Side-chain choices in a nanobody against a sulfur carrier protein

The target is the molybdopterin synthase sulfur carrier subunit from Chloroflexota: MIKITIKFFAKIKEDIGHNEIELLLKSPTRISKVLEIISKDFGVDINSRKNYMYAKNLEYCKTSEILEDKDELAIIPPVSGGNQ

The starting nanobody is: EVQLVESGGRLVRTGGSLRLSCAASGFTSSIDSMGWFRQAPGKEREVVAAIGISDGSTWHADSVKGRFTISRDNAKNTVYLQMNSLKPEDTAVYYCAADVRETFSLYNPDYWGQGTQVTVSS

The predicted pose of the binder on its target:
């Protein structure tokens, strides 16, 4: 098993109700799969918007990338997106 | 529903050993993973160890690696926490938890036991 941390910012943090959460995954898993799980658990659609940005360990990344043990995933809404 | 019952908590001396048990009953075929949490007085509850029920994969917190070992007996629907080289810092209420989801949500597992007290004296 691996442990990851997910950090939420701005309006996503408000919608989720937490600054961060921790999960155990049975194996290294794609970010896109983790986003799907969280969206279901919290009832918040964080996977359907194309203008969200994601960072793995403080580096911007694509949702096709794999999360490994002790990785931190940041979910960042667009600052320039304005009126959503 | 799933019920979890912990047992085995007691007073032990520093350097001693203890084995905790967590027996699951009810709808146990739905359980994907089980784990142990602990909460010391005045501290937040923290995860200690976890095990995948079908695949036997394990995870241990850095603070207990090499001292604690999680294991399972699927025939008895039971997980164990073998605790060796106990320290006063290990004093806490130990909780069993189970999750039916495909991840183990450390933030909000689906089921909790009532807890068992472990006290390590100097």
């Amino acid at each position: 098993m691996i442990k990851i941390t997910i950090k939420f910012f701005a309006k996503i943090k408000e919608d989720i109700g937490h600054n961060e959460i921790e999960l155990l995954l049975k194996s290294p898993t794609r970010i896109s799969k983790v986003l799907e799980i969280i969206s279901k658990d919290f009832g918040v659609d964080i996977n359907s918007r194309k203008n969200y940005m994601y960072a793995k360990n403080l580096e911007y990344c694509k949702t096709s990338e794999i999360l490994e043990d002790k990785d931190e995933l940041a979910i960042i809404p667009p600052v320039s997106g304005g009126n959503q | 529903e799933v019920q979890l019952v912990e047992s085995g908590g007691r007073l032990v001396r520093t350097g001693g050993s203890l084995r905790l048990s967590c027996a699951a009953s009810g709808f146990t075929s739905s359980i994907d993973s089980m784990g142990w949490f602990r909460q010391a007085p005045g501290k937040e509850r923290e995860v200690v160890a976890a095990i995948g029920i079908s695949d036997g994969s394990t995870w241990h917190a850095d603070s207990v690696k090499g001292r604690f070992t999680i294991s399972r007996d699927n025939a008895k629907n039971t997980v164990y926490l073998q605790m060796n080289s106990l320290k006063p810092e290990d004093t806490a209420v130990y909780y069993c938890a189970a999750d039916v989801r495909e991840t183990f949500s450390l933030y909000n597992p689906d089921y909790w036991g009532q807890g068992t007290q472990v006290t390590v004296s100097s």

Residues are numbered sequentially along each chain, not by an antibody scheme. The site on the target centers on a strand, I21 to L25, and a helical surface bearing K33, I37, I38, D41 and F42. The binder's CDR3 touches both, while its CDR2 meets the target's N-terminus. All structures and effects on binding described here come from computation, not from experiment. Each mutant is made from, and compared with, the best design so far, called the incumbent.

The first mutant, F104->I in CDR3, is computed to be unfavorable. F104 lies against target L24 and shares a backbone hydrogen bond with it. Isoleucine hardly reaches L24, and binder E102 also loses contact with target I37. Branching near the backbone may disturb the strand pairing.

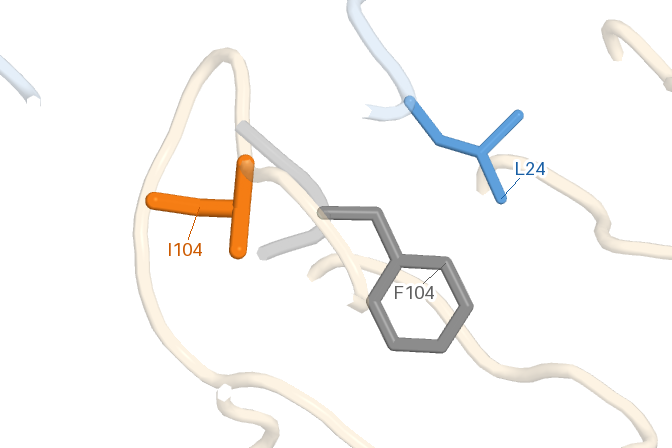
F104->I beside target L24, with the old binder laid onto the new pose, the old side chain gray, the new one orange and the target blue. These views use one predicted model apiece and draw its polar contacts as dashes; the text goes by what most predictions agree on, which may be fewer bonds.

With Y107->R, also in CDR3, predicted affinity decreases. The tyrosine rests against target H18, I21 and F42. Arginine touches and hydrogen-bonds to H18 but gives up both hydrophobic partners, apparently a poor exchange.

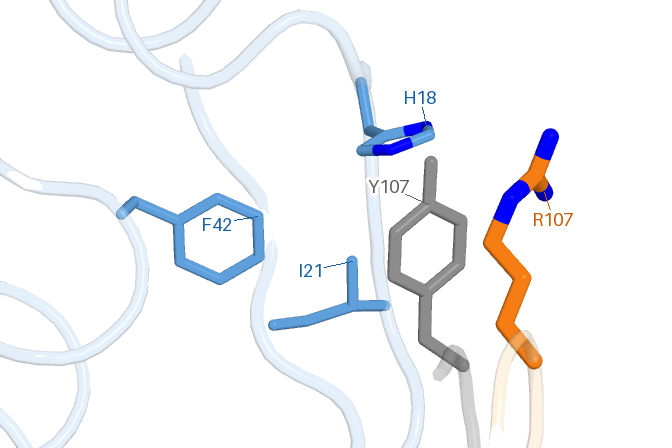
Y107->R with target H18, I21 and F42.

Y107->V is predicted to be harmful. Valine contacts target L23 in place of the tyrosine's partners. Although hydrophobic, it is probably too short to cover the same surface.

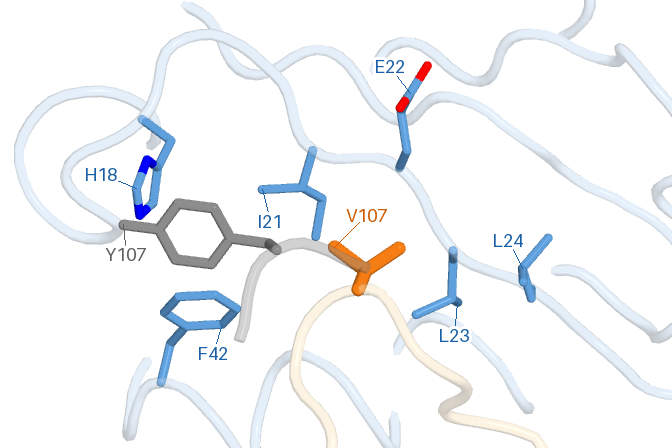
Y107->V among target H18, I21, L23 and F42.

For R101->L in CDR3, the predicted effect is negative. Arginine forms a salt bridge with D41 on the target helix, whereas uncharged leucine only grazes target K40 and D41. Packing between binder E102 and target I37 is lost too.

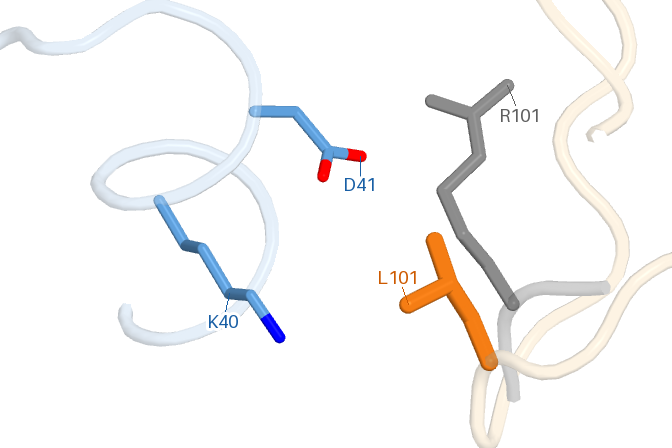
R101->L beside target K40 and D41.

F104->N greatly reduces predicted binding. The small, polar asparagine merely brushes target M1, L24 and L25. The backbone bond to L24 disappears, as do those from binder T58 to target M1 and binder L106 to target E22, and binder E102 leaves target I37. Such scattered losses suggest that phenylalanine helps seat the whole binder.

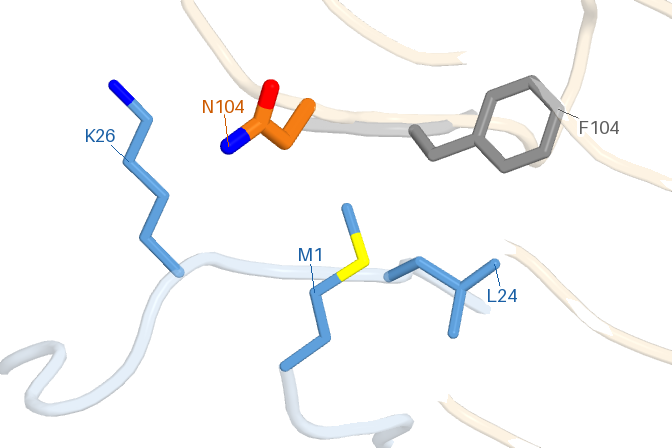
F104->N with target M1, L24 and K26.

The edit F104->Y is computed to be unfavorable. Tyrosine trades target L24 for L23, I37 and D41, hydrogen-bonding to the last. Binder T58, E102 and L106 lose the same contacts as with asparagine. The added hydroxyl may draw the ring toward the helix at the expense of strand pairing.

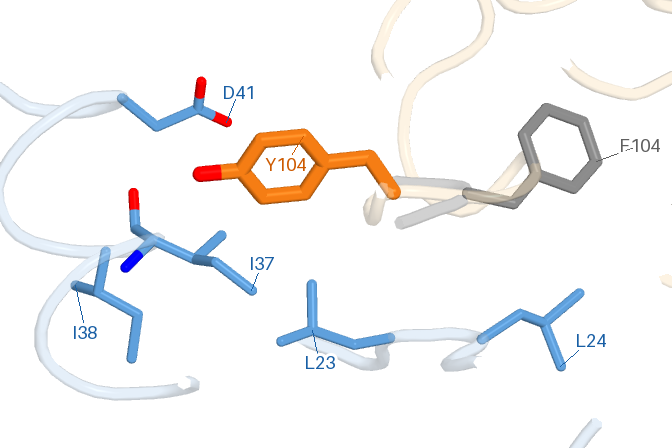
F104->Y among target L23, L24, I37 and D41.

Combining I51->W and W59->D in CDR2 with Y107->T sharply decreases predicted affinity. In the incumbent, I51 skims target M1, W59 covers target M1, K3 and L24, and Y107 reaches target H18, I21 and F42. The mutant cannot be placed reliably on the target. Losing two aromatic side chains is a plausible cause, but no single edit can be blamed.

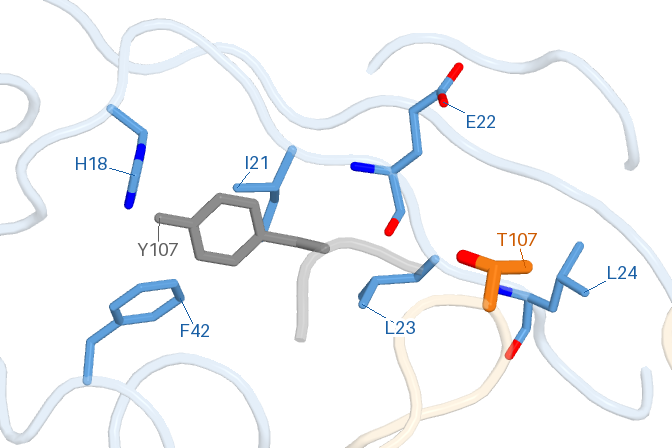
Y107->T, laid onto the earlier design's pose, near target H18, I21 and F42.

Together, R101->G, L106->Q and Y107->L are predicted to be very harmful. They remove the salt bridge to target D41, put a polar group where leucine lies along target K3 and E22 to L24, and take away the tyrosine ring. No dependable bound structure emerges, so the new contacts are unknown.

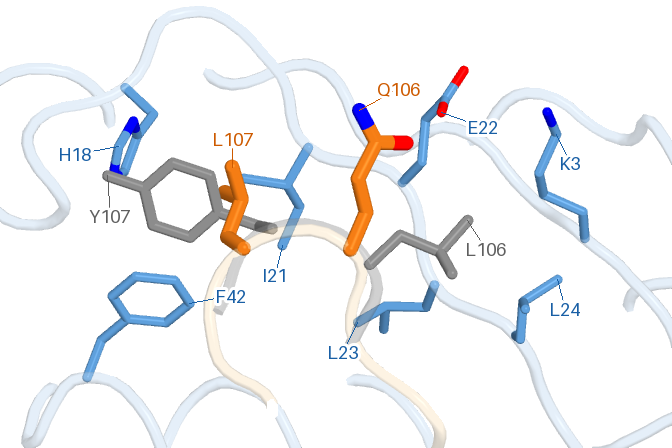
Y107->L and L106->Q with target K3, H18, I21 to L24 and F42.

For W59->V, T103->W and L106->E, the predicted effect is strongly negative, and the binding geometry is again uncertain. Valine offers less surface than W59, tryptophan may crowd the place where CDR3's T103 meets target L25 and I37, and glutamate could repel target E22. These possibilities cannot be separated, and the starting design remains the incumbent.

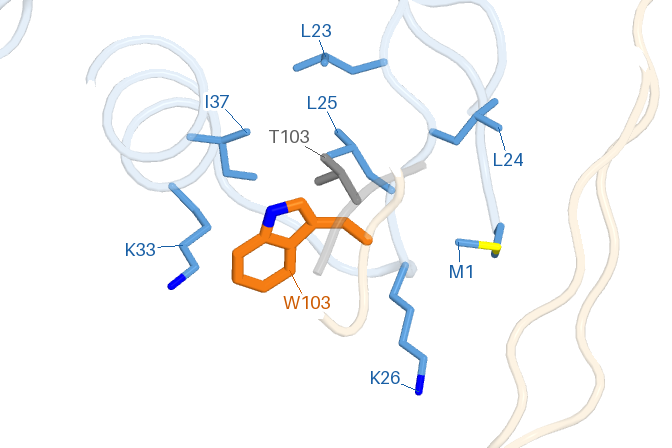
T103->W amid target L23 to K26, K33 and I37.

With the CDR3 edits T103->A, Y107->H and D110->S, predicted binding is greatly improved. Alanine sits against target L23 instead of L25 and I37. Histidine retains target I21 and F42 but not H18, and position 110 has no lasting target contact before or after. Smaller side chains may let the loop settle better, although the contacts do not reveal which edit matters. All three pass into the new incumbent.

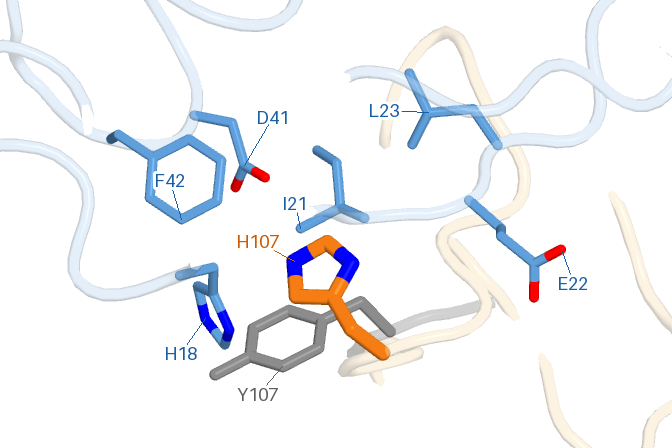
Y107->H with target H18, I21 and F42.

G52->F in CDR2 decreases predicted affinity. Glycine scarcely meets target M1 and K26, while phenylalanine presses against both, plus L24 and L25, and binder S54 gains a hydrogen bond to K26. However, binder D55 parts from target K26, binder W59 parts from target I2, and binder T58 loses its backbone bond to M1. The ring seems to gain its contacts by displacing its neighbors.

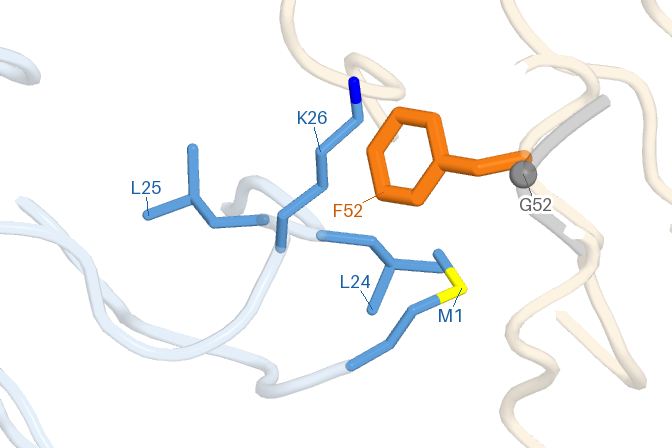
G52->F with target M1, L24, L25 and K26.

G52->A leaves predicted binding essentially unchanged. Alanine contacts target M1 and K26, and the bond from binder S54 to K26 appears without the losses seen with phenylalanine. A methyl group apparently fits but offers no net advantage, so the incumbent keeps glycine.

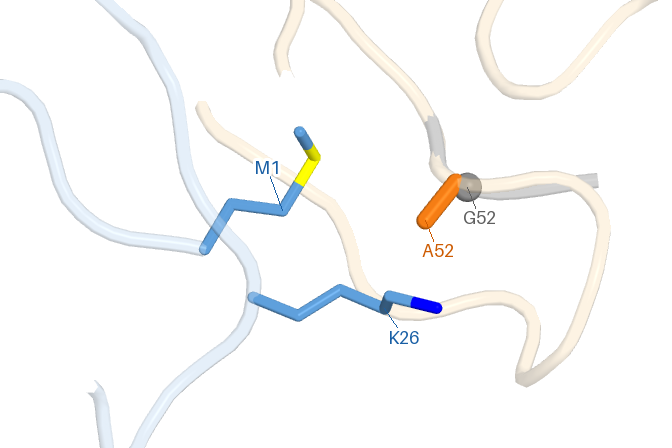
G52->A beside target M1 and K26.

In CDR1, D32->N is predicted to be helpful. Aspartate forms a salt bridge with target K26, whereas neutral asparagine has no persistent target partner. Binder D55 also loses K26, and binder H107 loses target F42. These contacts do not explain the gain, but the mutant becomes the incumbent.

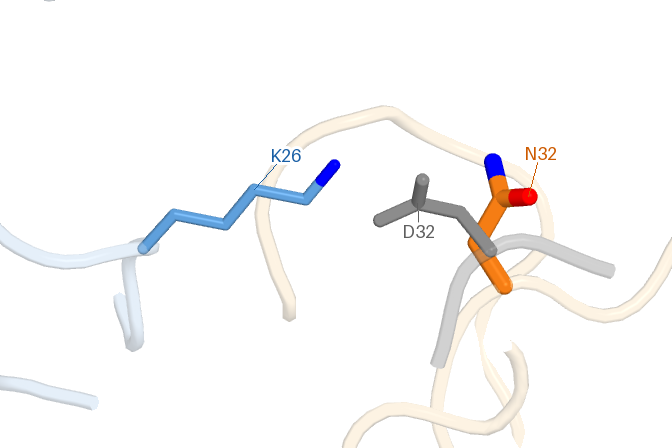
D32->N with target K26.

The edit I51->V is predicted to be harmless, with no clear benefit. Both side chains only graze target M1, so trimming a carbon probably matters little to the interface. Isoleucine stays.

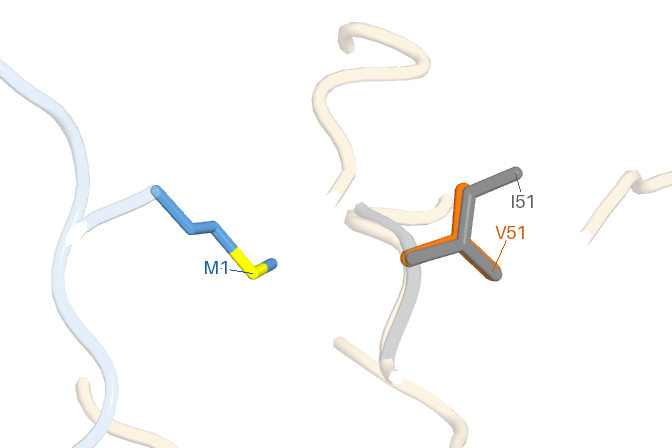
I51->V near target M1.

For S57->T in CDR2, the predicted effect is neutral. Threonine keeps the hydroxyl and adds a methyl group, yet like serine it makes only glancing contact with target M1. The edit is not retained.

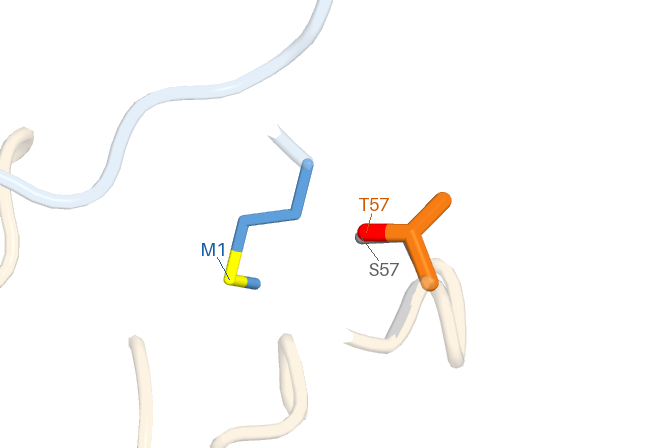
S57->T near target M1.

After S33->Q in CDR1, predicted affinity is about the same. The longer glutamine lies against target M1, which serine hardly reaches. As with alanine at binder position 52, more contact with this methionine seems to add little, and the incumbent stands.

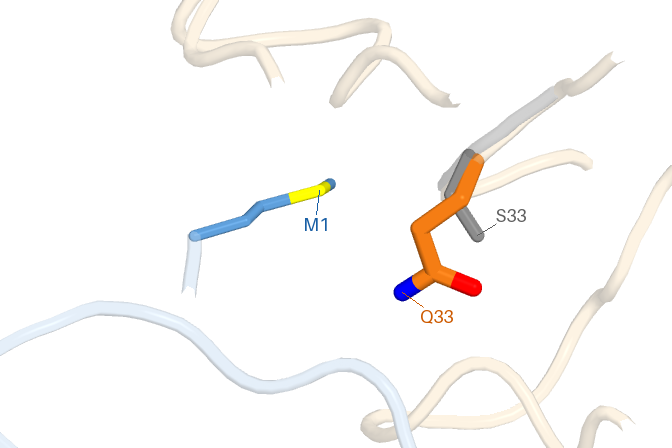
S33->Q with target M1.

R101->N is computed to be unfavorable. In this incumbent, arginine rests against target D41 without the earlier salt bridge, and asparagine all but loses that contact. Since leucine also fares worse here, the position probably benefits from length, positive charge or both.

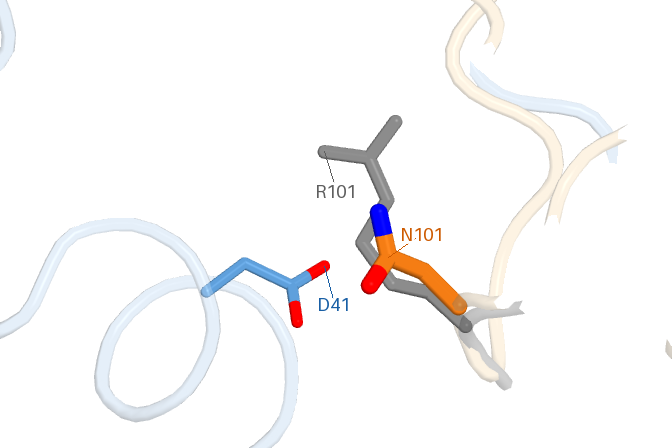
R101->N beside target D41.

With S105->Y in CDR3, predicted affinity increases. Serine only skims target E22, L23 and D41. Tyrosine nestles against target I21, I38, D41 and F42 and hydrogen-bonds to D41. It appears to fill a largely hydrophobic space between strand and helix while supplying a polar partner for the acid. The edit is kept.

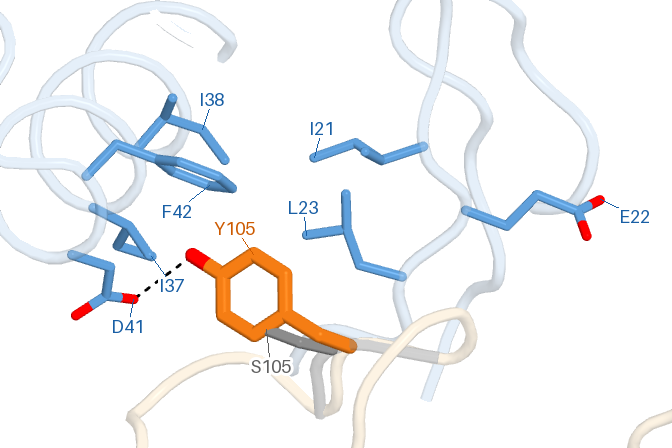
S105->Y among target I21, I38, D41 and F42.

This last incumbent is the best design overall, with predicted binding greatly improved over the start. It carries D32->N, T103->A, S105->Y, Y107->H and D110->S, and its sequence is: EVQLVESGGRLVRTGGSLRLSCAASGFTSSINSMGWFRQAPGKEREVVAAIGISDGSTWHADSVKGRFTISRDNAKNTVYLQMNSLKPEDTAVYYCAADVREAFYLHNPSYWGQGTQVTVSS

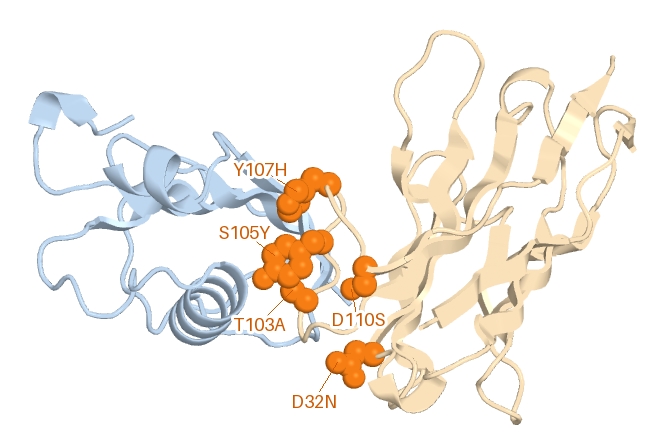
The final complex, with the target pale blue, the binder pale orange and side chains that differ from the start as orange spheres.

Against this target, the predictions favor a CDR3 that pairs with the exposed strand, with hydrophobic F104 and L106 making backbone bonds to target L24 and E22. They favor tyrosine at binder position 105, between strand and helix, and arginine at 101, facing target D41. Alanine at 103 and histidine at 107 suit the modelled interface, though they are tested only together and with S110. Around this core, binder W59 lays a broad ring over the target's N-terminal residues and L24 and hydrogen-bonds to target D69, while binder T58 pairs with the backbone of target M1. The binder's acidic E102 and D62 form salt bridges with target K33 and K70, yet at binder position 32 neutral asparagine is preferred to aspartate.

The predictions argue against isoleucine, asparagine or even tyrosine at binder position 104, arginine or valine in place of a ring at 107, shorter neutral residues at 101, and bulk at 52. Added contact is favored where it appears to fill open space, and disfavored where it costs the backbone hydrogen bonds that align the two proteins.